The target is a redoxin domain-containing protein from Hyphomicrobiales, possibly a single domain of it. The binder, an antibody Fv, starts out against a site made of two helices, an adjoining loop and a stretch near the target's N-terminus. All structures and binding outcomes here are computed predictions, and none comes from an experiment.

Target sequence: MAPDQRHDVHANAEQQAGDHRGKRGASLTAFAGKPVVVSLWASGCPSCRREMPMMAEAAAAPKDVTYLFVDQGERRAAIEAYLASQNLMLPNLLLDSRQDVARHYAMPGLPGTLSIGADGKLRSTHVGEISREALAAAISRLVAE

Starting heavy and light chains: VH: EVQLVESGGGLIQPGGSLRLSCVVSGFSVGAYMMSWIRQAPGKGLEWVSVILSRGRIEYADSVKGRFTISRDSSQNTLYLQMNSLRAEDTAVYYCARGHFKIDAWGQGTLVTVSS VL: DIQMTQSPSPLSASVGDRVTITCQASQDISKNLNWYQQKPGKAPKLLIHDASTLQAGVPSRFSGSGSGTDFTFTISSLQPEDIATYYCQQGYTVHVTFGGGTKVEIK

Modelled complex:
Amino acid sequence: MAPDQRHDVHANAEQQAGDHRGKRGASLTAFAGKPVVVSLWASGCPSCRREMPMMAEAAAAPKDVTYLFVDQGERRAAIEAYLASQNLMLPNLLLDSRQDVARHYAMPGLPGTLSIGADGKLRSTHVGEISREALAAAISRLVAE
Amino acid sequence: EVQLVESGGGLIQPGGSLRLSCVVSGFSVGAYMMSWIRQAPGKGLEWVSVILSRGRIEYADSVKGRFTISRDSSQNTLYLQMNSLRAEDTAVYYCARGHFKIDAWGQGTLVTVSS
Amino acid sequence: DIQMTQSPSPLSASVGDRVTITCQASQDISKNLNWYQQKPGKAPKLLIHDASTLQAGVPSRFSGSGSGTDFTFTISSLQPEDIATYYCQQGYTVHVTFGGGTKVEIK
Repeated sequence: MAPDQRHDVHANAEQQAGDHRGKRGASLTAFAGKPVVVSLWASGCPSCRREMPMMAEAAAAPKDVTYLFVDQGERRAAIEAYLASQNLMLPNLLLDSRQDVARHYAMPGLPGTLSIGADGKLRSTHVGEISREALAAAISRLVAE
Repeated sequence: EVQLVESGGGLIQPGGSLRLSCVVSGFSVGAYMMSWIRQAPGKGLEWVSVILSRGRIEYADSVKGRFTISRDSSQNTLYLQMNSLRAEDTAVYYCARGHFKIDAWGQGTLVTVSS
Repeated sequence: DIQMTQSPSPLSASVGDRVTITCQASQDISKNLNWYQQKPGKAPKLLIHDASTLQAGVPSRFSGSGSGTDFTFTISSLQPEDIATYYCQQGYTVHVTFGGGTKVEIK
């Protein structure tokens, strides 16, 4: 197959999420200085797919918050196929093939939303599909600090 | 309601420059892959440029080096800077949401390059 | 670039007729083939994506099939409002390409 195929151009979900303590690559501490919202998701998860357009819209808006989209347990091909099918762009798309981030924060399932302060410390978690209103409220609390 | 509204077209001499704008509503320009597609009078559709994931930008060979695609998320606007225009660039230029599959189109803005 | 060849062009048919348009890709594109309708003076509209999947809100008289290099678009019973030019488009490579279009007219 020729280079520049549909799935190849969604490249670079290769950067694996690590523990937030500055591990090489996409450590959460590399985003310190602003509050962080972490979306734990997978393209094979129906409820994740339902919230993803809203999450992509939120992440695209001008804001004082950094979004990370940390894919749980999937290969690049699956993620790229999903994003291409939906024409979606997700900033800071990270792979967590071993599900280390979900395990570290004791997230019981997908989707999950982590609210992390500018100091890198966890402020809150939301388990399951998050509404636009709940996300907005979480962001407001993070920004007000 | 998804809308894409192009502007900035007009009559220009060969070698001139134009900047096209596309203001989108009903979605964030930064949340989707965005494209420019053109259609010469009486002719078919031709892809011009795209912004793909993670900021990768691609151009059709016929415009590479002369055209620049960009976007401004705060203004919810996609741009096409067109330099060194040629007669063969004469077309209606469509702003489009998506690339491999285009699921929303603007109504287009006409660019005419003529002496 | 992948060349997309459409036929027939143009096409005339009567209201109620079954209309078939074909699209051939110069190489295997799997099911990465979309169909657009462009009415006179209007922007194109996506009807079918990934060879056979109908966009929401598109009437069921429109359908698509095929895989690899040969694709078919069908209007099961042509209606007056279906006067348009229909384009296929491959979404397999970054340099997406369109067929030349098929103008459908009513006799």

Numbering runs sequentially along each chain, without an antibody numbering scheme. The starting design is the first running best.

## Heavy G98S

Would you keep the heavy G98S mutant or drop it? Drop it; predicted binding suffers. Heavy G98, in CDR-H3, only grazes target N87, and with serine there the complex has no reliable pose. Glycine takes little room and permits unusual backbone angles, either of which may matter here.

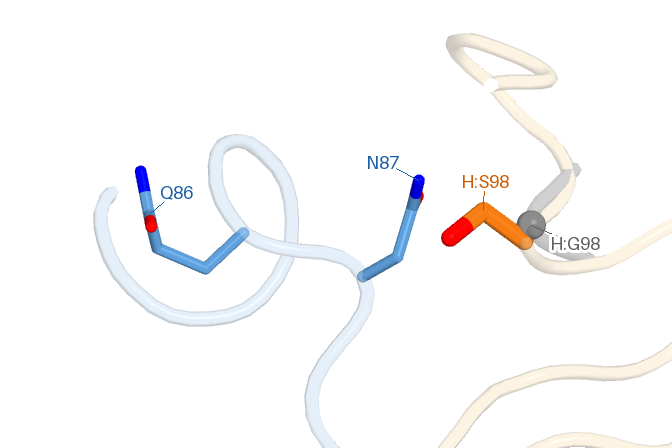
Heavy G98S laid onto the earlier pose near target Q86 and N87, with the old side chain gray, the new one orange and target residues blue. Here and below, any dashes link polar atoms that lie close in one sampled model; a bond that most other predictions lack is treated as absent in the text.

## Heavy S53K

Does heavy S53K gain or lose affinity? It is predicted to lose affinity. In CDR-H2, heavy S53 hydrogen-bonds to target H10, while the lysine mutant cannot be placed with confidence. A long, charged side chain is probably a poor substitute for a short hydroxyl.

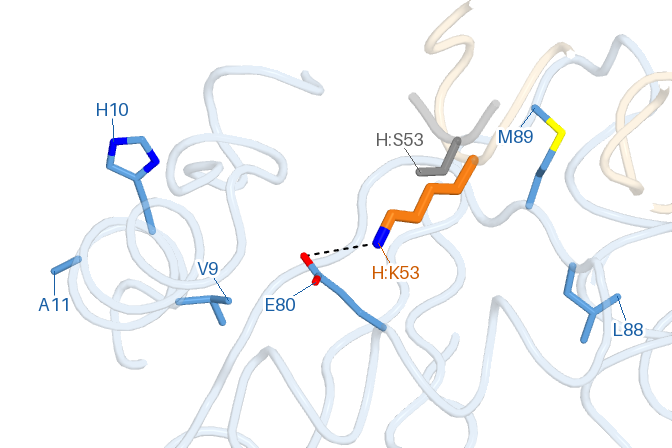
Heavy S53K with target V9, H10, A11 and M89.

## Heavy S28D + G98D

Is heavy S28D + G98D positive, negative or null for affinity? Negative, by prediction. Heavy S28, in CDR-H1, hydrogen-bonds to target E57 through both backbone and side chain, and heavy G98 brushes target N87. The mutant's pose is uncertain. Aspartate could repel target E57 or crowd heavy position 98, but the two effects cannot be separated.

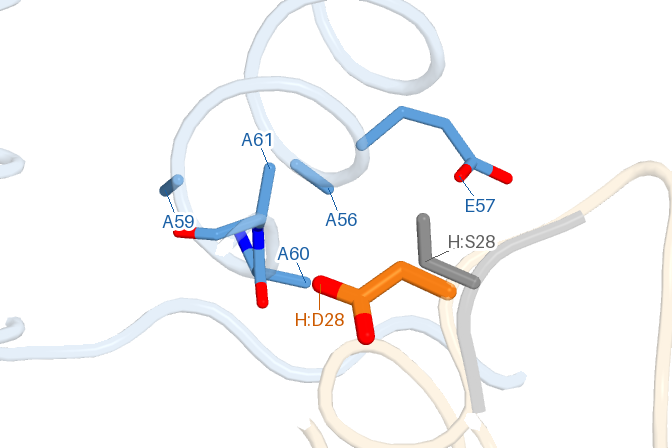
Heavy S28D laid onto the earlier pose near target A56, E57 and A60.

## Heavy F100N

Would heavy F100N strengthen the grip on the target? No, the modelled grip weakens. Heavy F100, in CDR-H3, rests against target R6, and no dependable pose emerges with asparagine. Trading a large nonpolar ring for a small amide may remove useful hydrophobic surface.

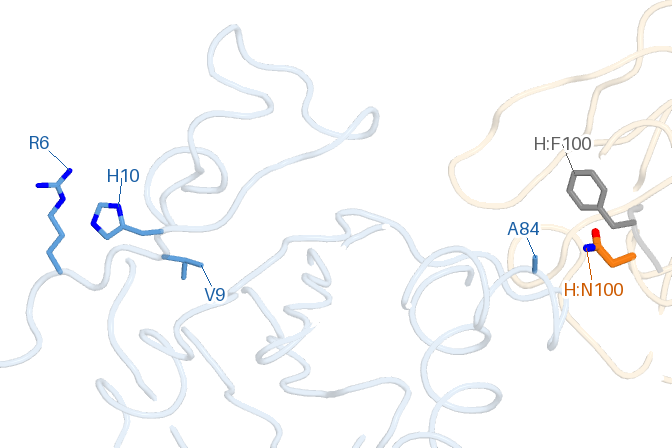
Heavy F100N with target R6, V9, H10 and A84.

## Heavy L52F + G98D

Which binds more strongly, heavy L52F + G98D or the running best? The running best, as computed. Heavy L52, in CDR-H2, makes a nonpolar contact with target V9, and heavy G98 lies at the edge of target N87. The mutant has no trustworthy placement. Since it also loses the glycine, phenylalanine cannot be judged alone.

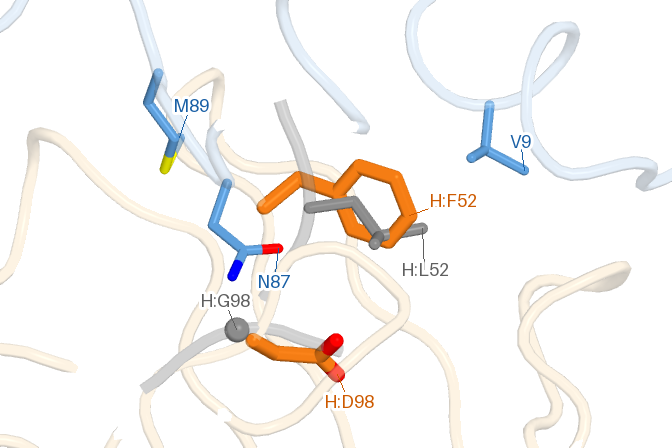
Heavy L52F + G98D laid onto the earlier pose near target V9, N87 and M89.

## Heavy F27L

Is heavy F27L better, worse or the same for binding? Predicted to be worse. Heavy F27 hardly reaches target E57, so its contacts do little to explain why leucine leaves the pose in doubt. The ring may support CDR-H1 from within.

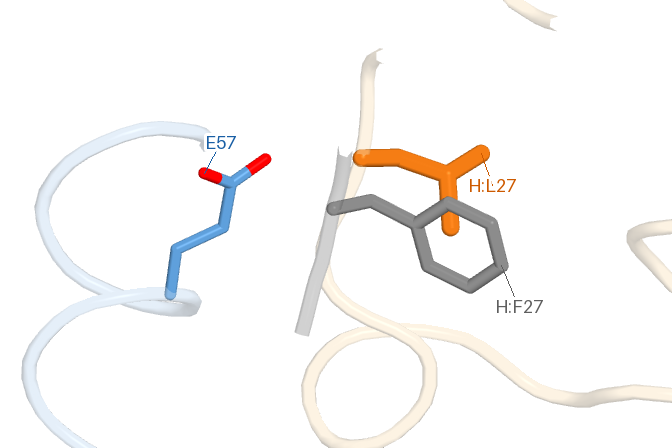
Heavy F27L with target E57.

## Heavy R54I

Would you keep heavy R54I or drop it? Drop it; binding is expected to suffer. Heavy R54, in CDR-H2, lies against target N12 and hydrogen-bonds to its backbone. Isoleucine yields no convincing pose, perhaps because it lacks arginine's reach and hydrogen-bonding tip.

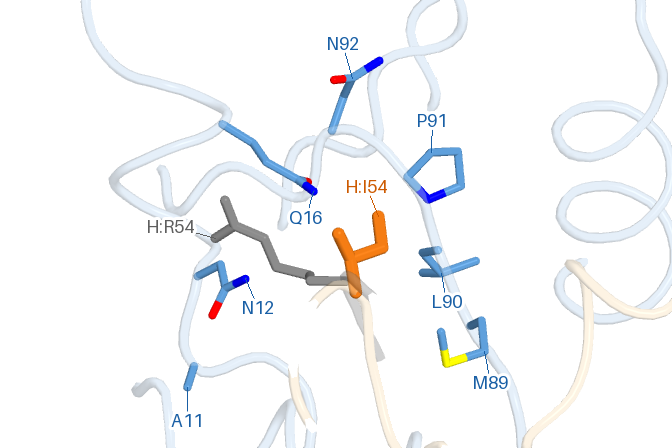
Heavy R54I with target N12, M89 and P91.

## Heavy G55T

Does heavy G55T gain or lose affinity? It gains a great deal of predicted affinity and becomes the running best. Heavy G55, in CDR-H2, skims target M89, and threonine has no lasting target contact. Elsewhere, heavy R54 now packs against target P91, while framework residue heavy R71 leaves target M89. The benefit therefore seems indirect: a branched residue may reshape the loop and redirect its neighbor.

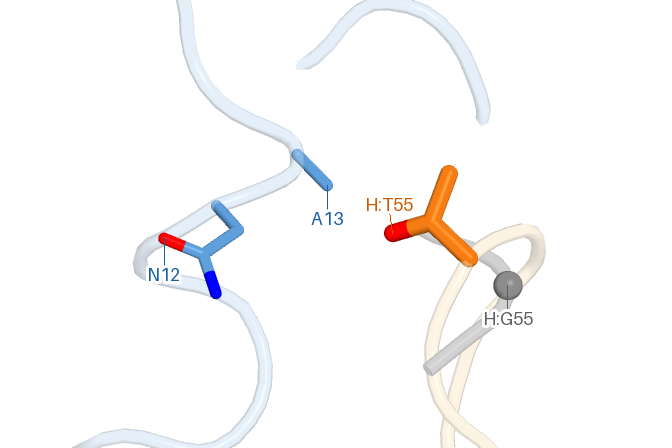
Heavy G55T with target N12 and A13.

## Heavy G30W + K101L

Is heavy G30W + K101L positive, negative or null for affinity? Strongly negative, the prediction says. Heavy G30, in CDR-H1, lightly touches target A60 and M89. Heavy K101, in CDR-H3, bonds to the backbone of target S85 and, through its own backbone, to target N87. The mutant has no credible pose. Tryptophan may be too bulky, and leucine cannot donate a side-chain hydrogen bond; either could be responsible.

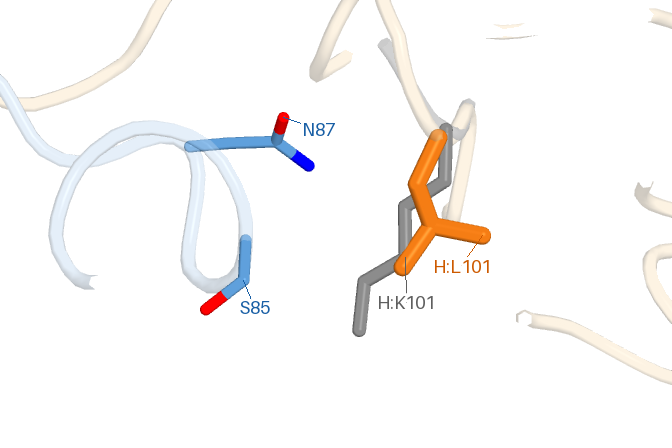
Heavy K101L with target S85 and N87.

## Heavy H99N + light Y92V

Would heavy H99N + light Y92V strengthen the grip? No, predicted binding stays roughly where it was, and the running best stands. The backbone of heavy H99, in CDR-H3, hydrogen-bonds to target N87, whereas asparagine only brushes that residue. Light position 92, in CDR-L3, makes no steady target contact either way. This bond may be dispensable, unless the two swaps offset each other.

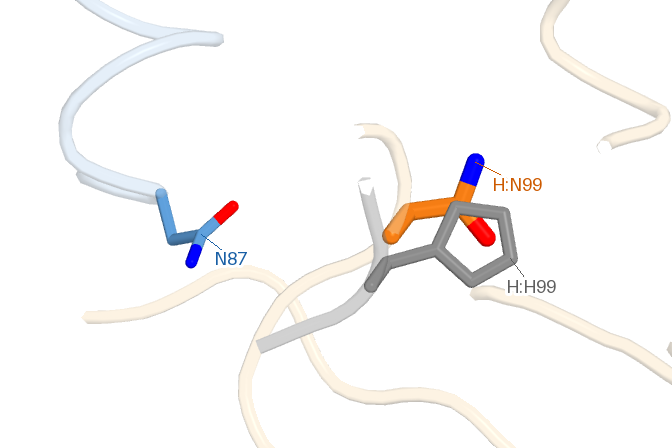
Heavy H99N with target N87.

## Heavy G98N

Which binds more strongly, heavy G98N or the running best? The running best, by a wide computed margin. Glycine's faint contact with target N87 again gives way to an unreliable pose. With serine and asparagine each unfavorable alone, this position probably needs glycine's size or flexibility.

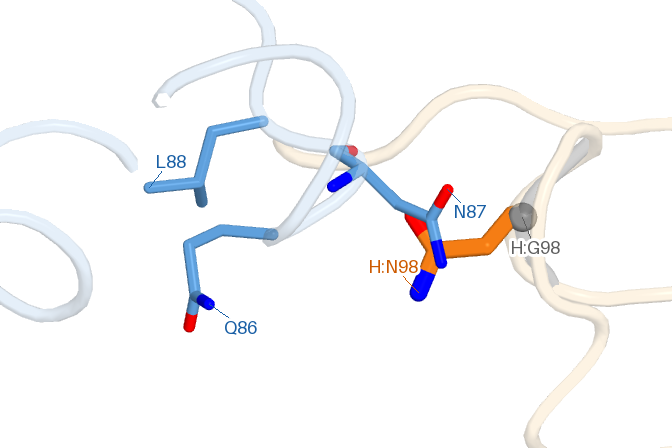
Heavy G98N laid onto the earlier pose near target Q86, N87 and L88.

## Heavy Y32W + light T93N

Is heavy Y32W + light T93N better, worse or the same? Better, as modelled, and both swaps join the running best. Heavy Y32, in CDR-H1, sits against target N87 and L88. Tryptophan keeps those contacts and adds a hydrogen bond to target E57, whose carboxylate suits an indole NH. Light position 93, in CDR-L3, has no steady contact before or after. Tryptophan is the likelier cause, though neither swap is tried alone.

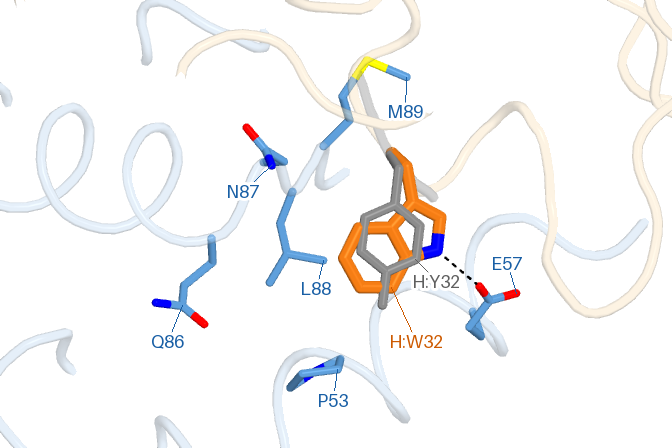
Heavy Y32W with target P53, E57, N87 and L88.

## Heavy F100L

Would you keep heavy F100L or drop it? Keep it; predicted binding improves, making this the running best. By this point heavy F100 rests on target A84, and leucine only grazes target A84 and N87. The pose shifts, and heavy D103 regains a hydrogen bond to target N87 that it had in the starting design. A smaller side chain may let CDR-H3 settle while keeping the nonpolar character that asparagine lacks.

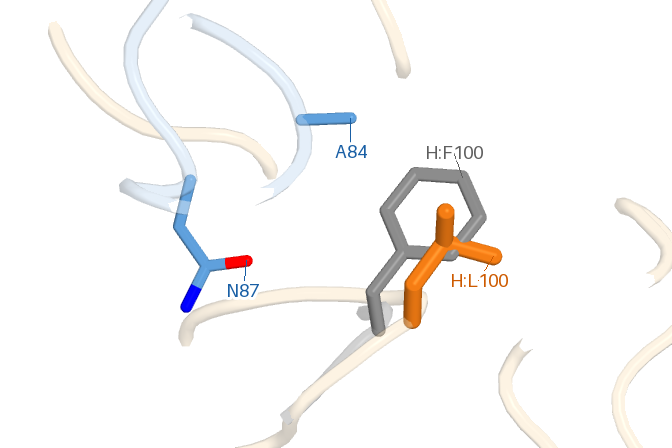
Heavy F100L with target A84 and N87.

## Heavy G98E + D103G

Does heavy G98E + D103G gain or lose affinity? Computed affinity falls sharply. Before the swaps, heavy G98 just reaches target N87 and heavy D103 hydrogen-bonds to it; afterward the pose is unresolved. The mutant removes that carboxylate and puts a large side chain in glycine's place, so the loss cannot be pinned on one swap.

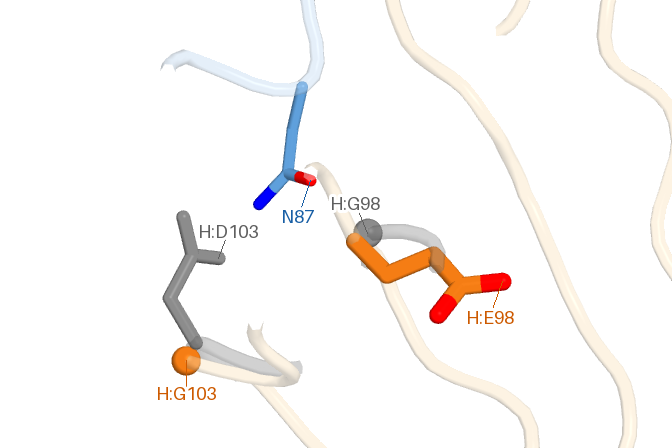
Heavy G98E + D103G laid onto the earlier pose near target N87.

## Heavy A31V

Is heavy A31V positive, negative or null for affinity? Negative, in the model. In CDR-H1, alanine and valine both nestle against target A56 and E57 and form a backbone-to-backbone hydrogen bond with target M89. The unchanged contacts do not explain the loss, though valine's branch may fit too tightly.

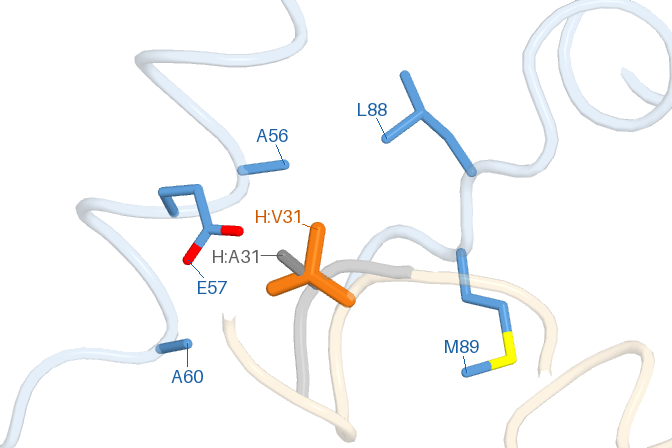
Heavy A31V with target A56, E57 and M89.

## Heavy S28N

Would heavy S28N strengthen the grip? No, expected binding is about the same, so serine stays. Asparagine keeps both kinds of hydrogen bond to target E57, adds one to that residue's backbone, and packs against target E57 and A60. More contacts need not mean a better design; burying a larger polar group may cost as much as it returns.

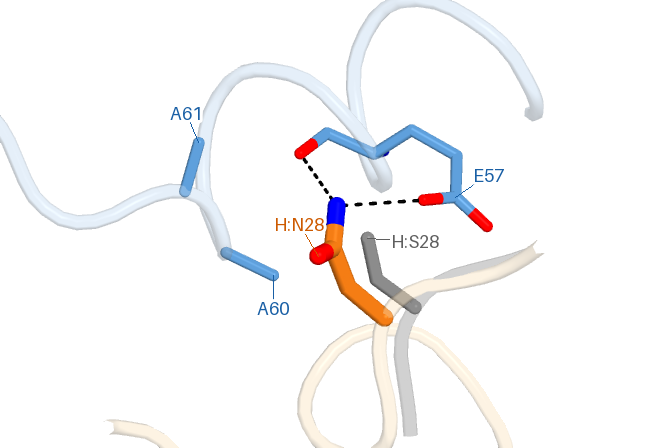
Heavy S28N with target E57, A60 and A61.

## What the target asks of a binder

The overall best carries heavy Y32W + G55T + F100L and light T93N. It is predicted to bind far better than the start, with a confidently modelled interface.

Final heavy and light chains: VH: EVQLVESGGGLIQPGGSLRLSCVVSGFSVGAWMMSWIRQAPGKGLEWVSVILSRTRIEYADSVKGRFTISRDSSQNTLYLQMNSLRAEDTAVYYCARGHLKIDAWGQGTLVTVSS VL: DIQMTQSPSPLSASVGDRVTITCQASQDISKNLNWYQQKPGKAPKLLIHDASTLQAGVPSRFSGSGSGTDFTFTISSLQPEDIATYYCQQGYNVHVTFGGGTKVEIK

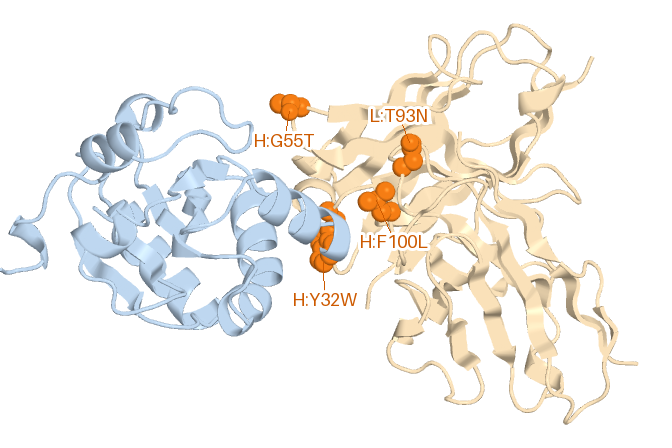
The whole final complex, with the target pale blue, the binder pale orange and side chains that differ from the start as orange spheres.

The predictions favor a heavy-chain interface centered on target N87 and E57; the early contacts with target R6, V9, H10 and N12 drop out. Target N87 takes hydrogen bonds from the backbones of heavy M33, H99 and K101 and pairs with the side chain of heavy D103. Heavy K101 also reaches the backbone of target S85, and heavy M33 lies against target A84.

Around target E57, they favor neutral hydrogen-bond donors: serine or asparagine at heavy 28, and tryptophan at heavy 32, which also covers target P53, N87 and L88. Heavy 31 is best left as a small alanine, its backbone paired with target M89. Heavy 54 suits arginine, which ends up against target P91, with threonine beside it at heavy 55. Heavy 100 suits a medium-sized nonpolar residue such as leucine.

Above all, the predictions argue against replacing heavy G98. They also disfavor leucine at heavy 27, valine at 31, lysine at 53, isoleucine at 54 and asparagine at 100. Removing the charged side chain of heavy K101 or D103 looks risky too, although each is changed only alongside another swap.